Fitting an antibody to a HicB-like antitoxin

The target is a HicB-like antitoxin domain-containing protein from Eubacteriales: MHKYEFPVLIERDEDGVYIGTVPSLRGCHSQTKTVPTLLKRIKEAILLCLEVEKEVPHLKFVGLQEVEVTAK

The starting binder is an antibody Fv: VH: QVQLVQSGAEVKKPGSSVKVSCKASGYTLRYYGMHWVRQAPGQGLEWIGYIFPKAGALEYNQKFKDKATITADESTNTAYMELSSLRSEDTAVYYCARIRVPKTYWGQGTLVTVSS VL: DIQMTQSPSTLSASVGDRVTITCSASSSISDLHWYQQKPGKAPKLLIYTIDELASGVPARFSGSGSGTEFTLTISSLQPDDFATYYCHQYNSRGGTFGQGTKVEVK

Computed backbone of the complex, before any changes:
Amino acid sequence: MHKYEFPVLIERDEDGVYIGTVPSLRGCHSQTKTVPTLLKRIKEAILLCLEVEKEVPHLKFVGLQEVEVTAK
Amino acid sequence: QVQLVQSGAEVKKPGSSVKVSCKASGYTLRYYGMHWVRQAPGQGLEWIGYIFPKAGALEYNQKFKDKATITADESTNTAYMELSSLRSEDTAVYYCARIRVPKTYWGQGTLVTVSS
Amino acid sequence: DIQMTQSPSTLSASVGDRVTITCSASSSISDLHWYQQKPGKAPKLLIYTIDELASGVPARFSGSGSGTEFTLTISSLQPDDFATYYCHQYNSRGGTFGQGTKVEVK
């Protein structure tokens, strides 16, 4: 039995829907009305993705940072 | 205003292929999923698969895994579904749909007829 | 893959009747939607996420359920409600529609 930790990016769109994506697992996501439900369903999605993944990335998560830029 | 406009009806011979387009307007395709669904004459709805570019998701109903190929062209805001090795039982109306609660949007449907 | 089975396949009813349609999943699911379809038209969302009414859908429609058993109810059938109804779910491994329930005039 292995314990894993996966970073989950959580964003909210203009319809008020929360979108969770797992950058280290291609296609792994969930879309829900609330964050608590998102975290429950993203755990289920991660487990499904691990059933078909041959190789999990070996990169260590350090952080996610917002960087402000002004573009022309 | 969100709109999904599909390519026109197709008549195809068995063994050939067809590519159905679905042009999205009123939103950016990358940030929403796109589903494909078919309905054979007099039959129920069958889910074919979906693509969600932001998440890198591309999933198929196992029945269609070797039949359908779903892609998206973000530069034209258009989703595509290609059906290969067509057989008569592939005759159906094919829909694209943006299924994101609380609202869904459906294309007008594309009739694909496969006959000798 | 999850199988979705609707019951009944066809239902004969009169205006004013209470109509109940069920949807059974082969394994537990946490999200389910209901669609209405009339001949020659694309499906229309009625209920999302088990029990939430879609915009513009009359209050006589309601949804309930959990686990593997889900229900769509029309409290008092109206002439506009004669149609075919589908349950639908999808997750990271795929999606499934029920086979449909046709509600027709008695």

Heavy and light chain residues carry the prefixes H: and L:, target residues have none, and numbering runs sequentially along each chain. The site spans an acidic hairpin from E11 to I19, a loop and strand from G27 to K33, and a helix bearing R41 and L48. All structures and changes in binding here come from computation, with nothing measured.

1. The first mutant is H:A55->R, in CDR-H2, where alanine rests on H29 and forms a backbone-to-backbone hydrogen bond with G27. The substitution is predicted to weaken binding and is dropped. No reliable pose emerges, but arginine may be too large for such a close approach.

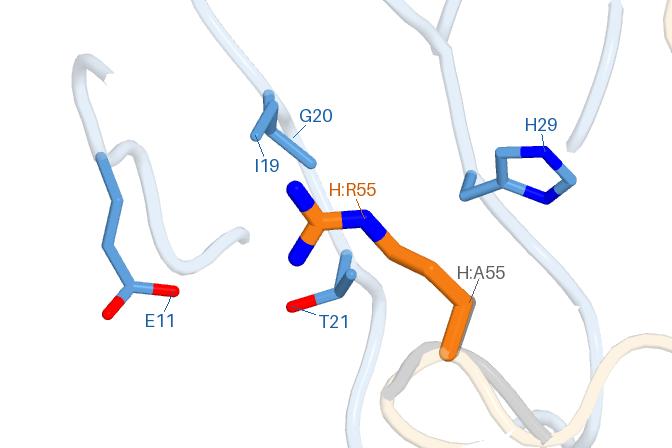
H:A55->R is overlaid on the earlier pose near I19, T21 and H29, with the old side chain gray, the new one orange and target residues blue. Each close-up shows one of several predicted models, with close polar atoms joined by dashes; the text counts only contacts that most of the models share.

2. H:Y32->R in CDR-H1 comes with H:R100->Y in CDR-H3. The original tyrosine hydrogen-bonds to E14, while the arginine makes a salt bridge with D13 and contacts V17 and Q31. Predicted binding is about the same, so the working design stays. H:R32 pairs with D13 and E14, and H:Y100 keeps only V17. Moving the positive charge may let one substitution offset the other.

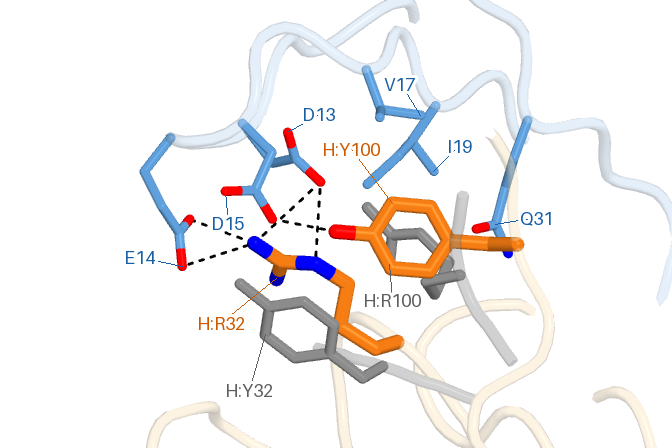
H:Y32->R and H:R100->Y are shown with D13, E14, V17 and Q31.

3. H:A55->T puts a branched side chain in place of the alanine beside G27 and H29. This mutant scores below the working design and is set aside. Its placement is uncertain, though the result suggests that even modest bulk crowds this spot.

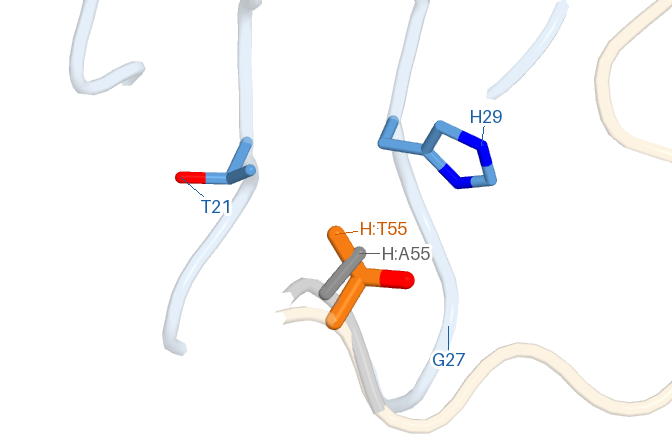
H:A55->T appears beside T21, G27 and H29.

4. H:G33->D adds a carboxylate at a CDR-H1 position with no lasting target contact. The modelled interaction gets stronger, and the substitution is kept. Aspartate hydrogen-bonds to H29 and Q31, probably giving these polar side chains a useful partner. Nearby, the salt bridge to D15 passes from H:R98 to H:K103.

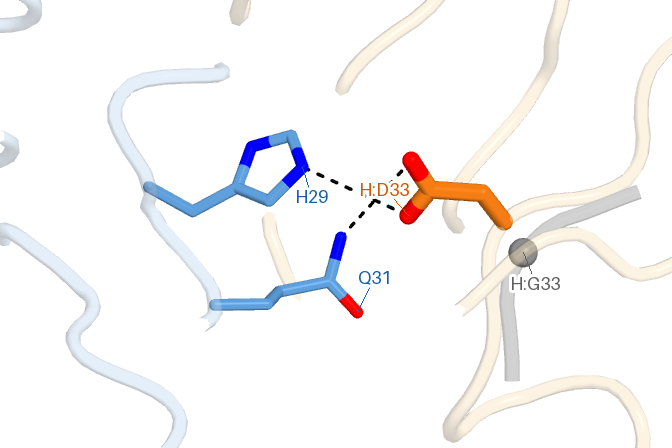
H:G33->D is drawn with H29 and Q31.

5. H:F52->R replaces a CDR-H2 ring lying on I19 and H29, and H:K103->H replaces the CDR-H3 lysine paired with D15. The calculation strongly disfavors the pair, and neither is kept. There is no dependable pose to inspect, so lost aromatic packing and a lost charge pair are both possible causes.

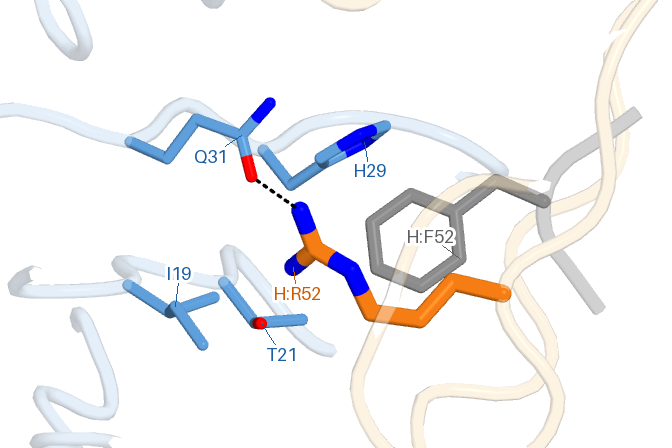
H:F52->R is shown among I19, T21, H29 and Q31.

6. H:P102->W changes a CDR-H3 proline that grazes V17, and L:S92->V changes a CDR-L3 serine resting against H29. The predicted effect is positive, and both join the working design. Tryptophan covers G16, V17 and K33, while valine fits against C28, A45, L48 and C49. H:V101 also gains Q31 and T32, though H:K103 loses its salt bridge. Burying more nonpolar surface is the likely benefit, but neither substitution can be credited alone.

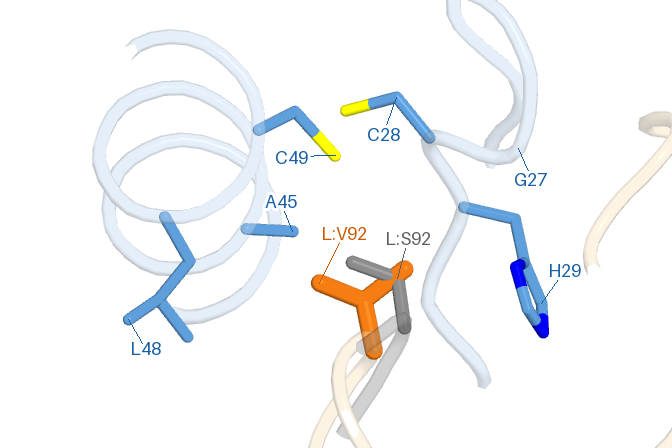
L:S92->V appears with C28, H29, A45, L48 and C49.

7. H:F52->Y adds a hydroxyl to the ring on H29, while H:T104->I alters a CDR-H3 residue with no regular target contact. The mutant scores above the working design and replaces it. Tyrosine stays on H29, and isoleucine makes no lasting contact either. H:Y50 takes over the H29 hydrogen bond from H:D33, H:W102 reaches D15, and H:K103 regains its salt bridge. The benefit may be indirect, since the new residues' own contacts do not explain it.

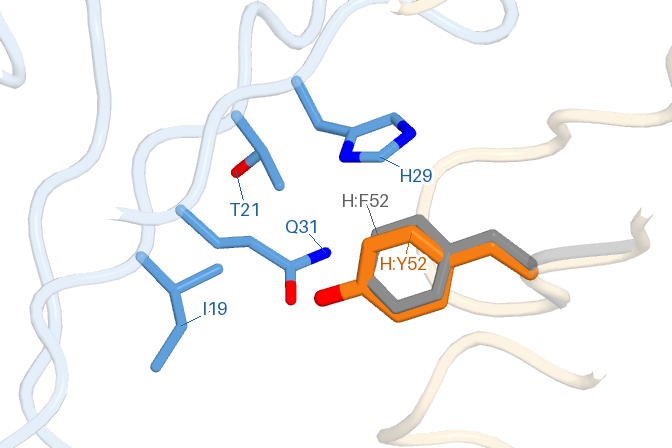
H:F52->Y is drawn beside I19, T21, H29 and Q31.

8. H:R100->T shortens the residue that pairs with D13, lies across V17 and I19, and hydrogen-bonds to Q31. The modelled interaction gets weaker, so arginine stays. Threonine only brushes Q31, and H:D33 loses its bond there too. Unlike mutant 2, this one offers neither a ring for V17 nor another arginine for D13, which may explain the difference.

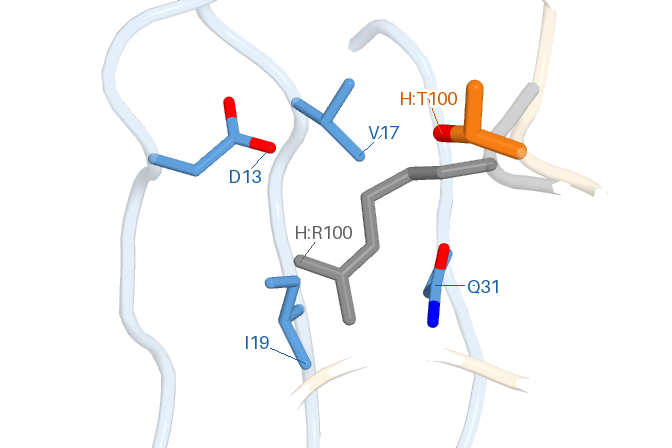
H:R100->T is shown with D13, V17, I19 and Q31.

9. H:D33->L removes the carboxylate bonded to Q31. Alongside it, L:R93->A trims a CDR-L3 arginine that lies on L48 and V52 and hydrogen-bonds to the L48 backbone. Together they are predicted to weaken binding sharply and are discarded. No trustworthy pose results, but stripping contacts from both strand and helix plausibly costs too much.

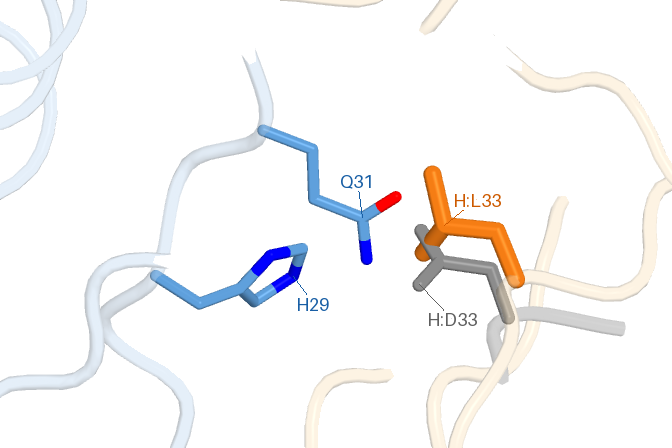
H:D33->L appears next to H29 and Q31.

10. H:Y32->V replaces the tyrosine bonded to E14, and H:I99->L reshapes a CDR-H3 residue that skims Q31. The predicted effect is strongly negative, and the working design stands. Neither new residue holds a target contact, and H:V101 and H:W102 lose their packing on V17 and D15, respectively. Valine's side chain cannot hydrogen-bond to E14, and leucine may shift CDR-H3, so either could be responsible.

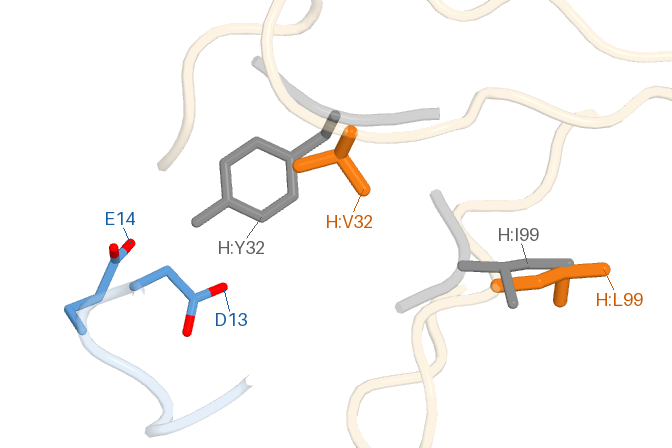
H:Y32->V and H:I99->L are drawn with D13 and E14.

11. L:E52->Q neutralizes the CDR-L2 glutamate paired with K33, and L:R93->F swaps the arginine on L48 and V52 for a ring. This mutant is disfavored by the calculation and left behind. Glutamine holds K33 by a hydrogen bond instead of a salt bridge, while phenylalanine covers L48, C49 and V52 without the backbone bond. The added packing seems not to repay the polar losses.

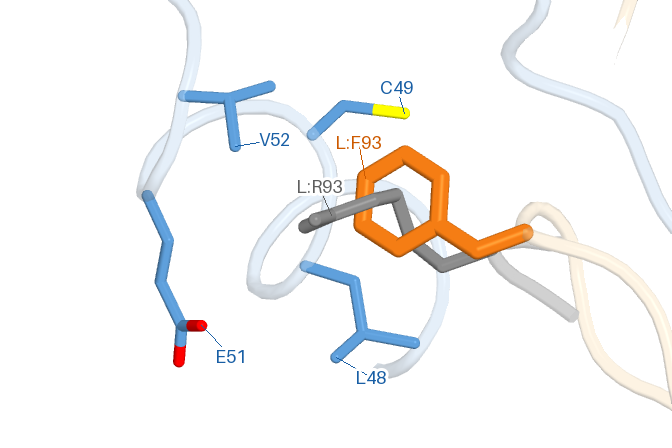
L:R93->F is shown near L48, C49, E51 and V52.

12. H:A57->Q lengthens a CDR-H2 side chain that sits against G27. It scores far below the working design, so alanine remains. Glutamine still touches G27, but H:Y50 loses its hydrogen bond to H29 and H:A55 its packing there. The extra bulk probably disturbs the close fit of the loop.

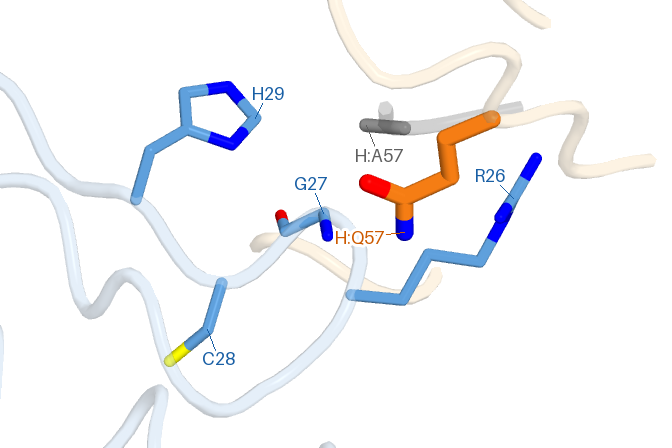
H:A57->Q appears alongside R26, G27, C28 and H29.

13. H:D33->M replaces the aspartate bonded to Q31, and H:R98->G removes a CDR-H3 side chain in marginal contact with D15. Predicted binding weakens, and neither is adopted. Methionine leans on H29, while H:R100 gains a salt bridge to D15 but loses V17, I19 and its Q31 bond. Losing the carboxylate or loosening the base of CDR-H3 could each upset this network.

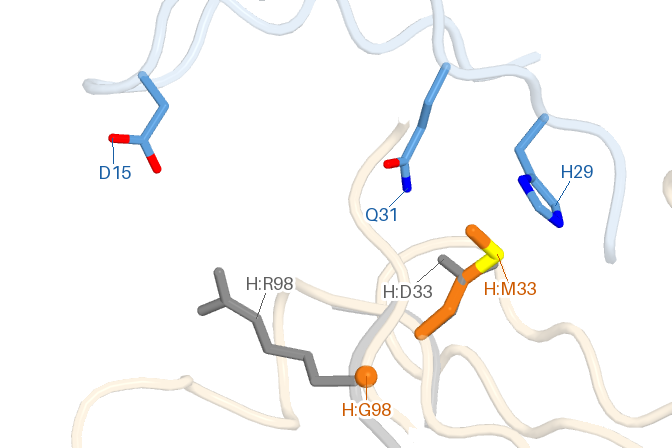
H:D33->M and H:R98->G are shown with D15, H29 and Q31.

14. H:Y32->W enlarges the residue bonded to E14, and H:Y52->R replaces the ring on H29. The modelled interaction gets much weaker, and both are rejected. The pose is unresolved, as in mutant 5. That casts suspicion on their shared H:R52, although it is never tested alone.

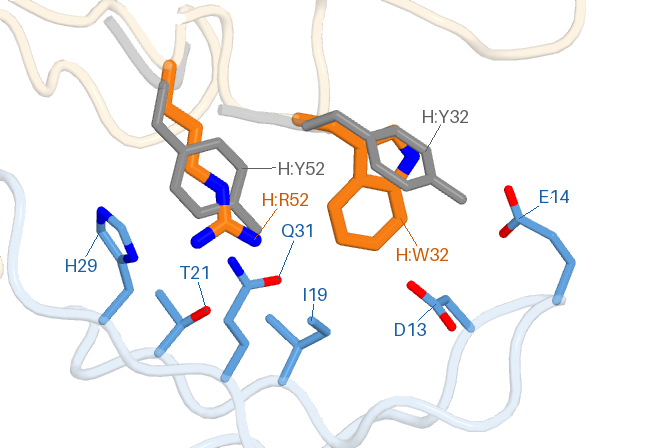
H:Y32->W and H:Y52->R are drawn among D13, E14, I19 and H29.

15. H:W102->M puts a flexible chain in place of the ring covering D15, G16, V17 and K33. The predicted effect is roughly neutral, and tryptophan stays. Methionine keeps only V17, while L:Y48 packs against and hydrogen-bonds to K33, perhaps making up the difference.

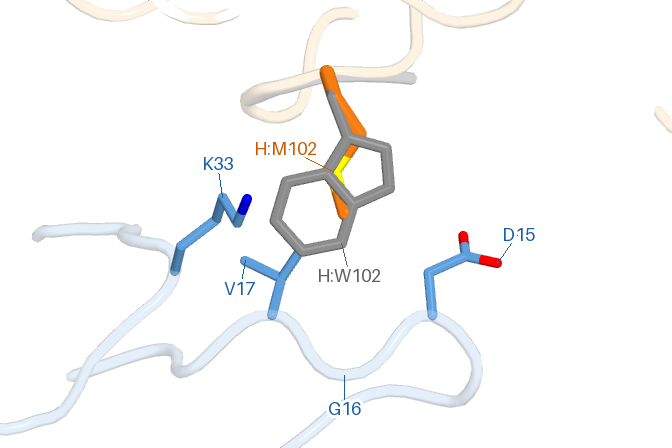
H:W102->M appears with D15, G16, V17 and K33.

The best design overall carries H:G33->D, H:F52->Y, H:P102->W, H:T104->I and L:S92->V. Its interface is confidently modelled, and it is predicted to bind far better than the start: VH: QVQLVQSGAEVKKPGSSVKVSCKASGYTLRYYDMHWVRQAPGQGLEWIGYIYPKAGALEYNQKFKDKATITADESTNTAYMELSSLRSEDTAVYYCARIRVWKIYWGQGTLVTVSS VL: DIQMTQSPSTLSASVGDRVTITCSASSSISDLHWYQQKPGKAPKLLIYTIDELASGVPARFSGSGSGTEFTLTISSLQPDDFATYYCHQYNVRGGTFGQGTKVEVK

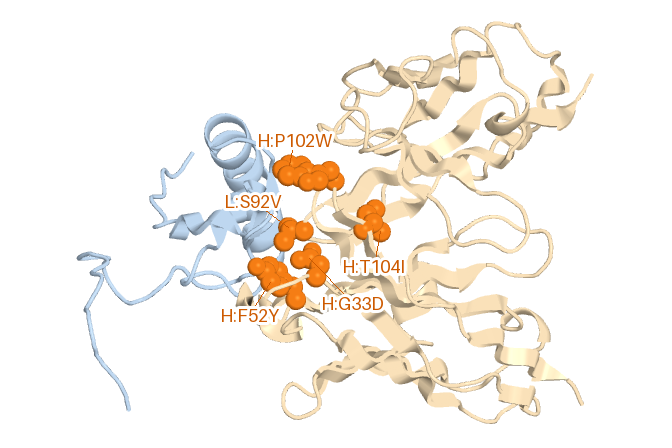
The whole final complex shows the target in pale blue and the binder in pale orange, with side chains that differ from the start as orange spheres.

At the center of this site, the predictions favor polar partners for H29 and Q31, with an aromatic ring at H:52. Aspartate at H:33 is the only gain traced to a single substitution. The acidic hairpin suits positive charges and hydrogen-bond donors, supplied by H:K54, H:R100, H:K103 and H:Y32, while L:D31 and L:E52 complement the basic R41 and K33.

The predictions also favor nonpolar side chains at L:92, against the helix, and H:102, over V17, though these arrive as a pair. Methionine serves about as well as tryptophan at the latter. L:R93 offers the helix both packing and a hydrogen bond.

The clearest thing to avoid is added bulk at H:55 and H:57, where alanines fit closely against G27 and H29. Giving up a salt bridge to D13 without a replacement is also disfavored, and the paired mutants counsel caution about arginine at H:52 and nonpolar residues at H:33.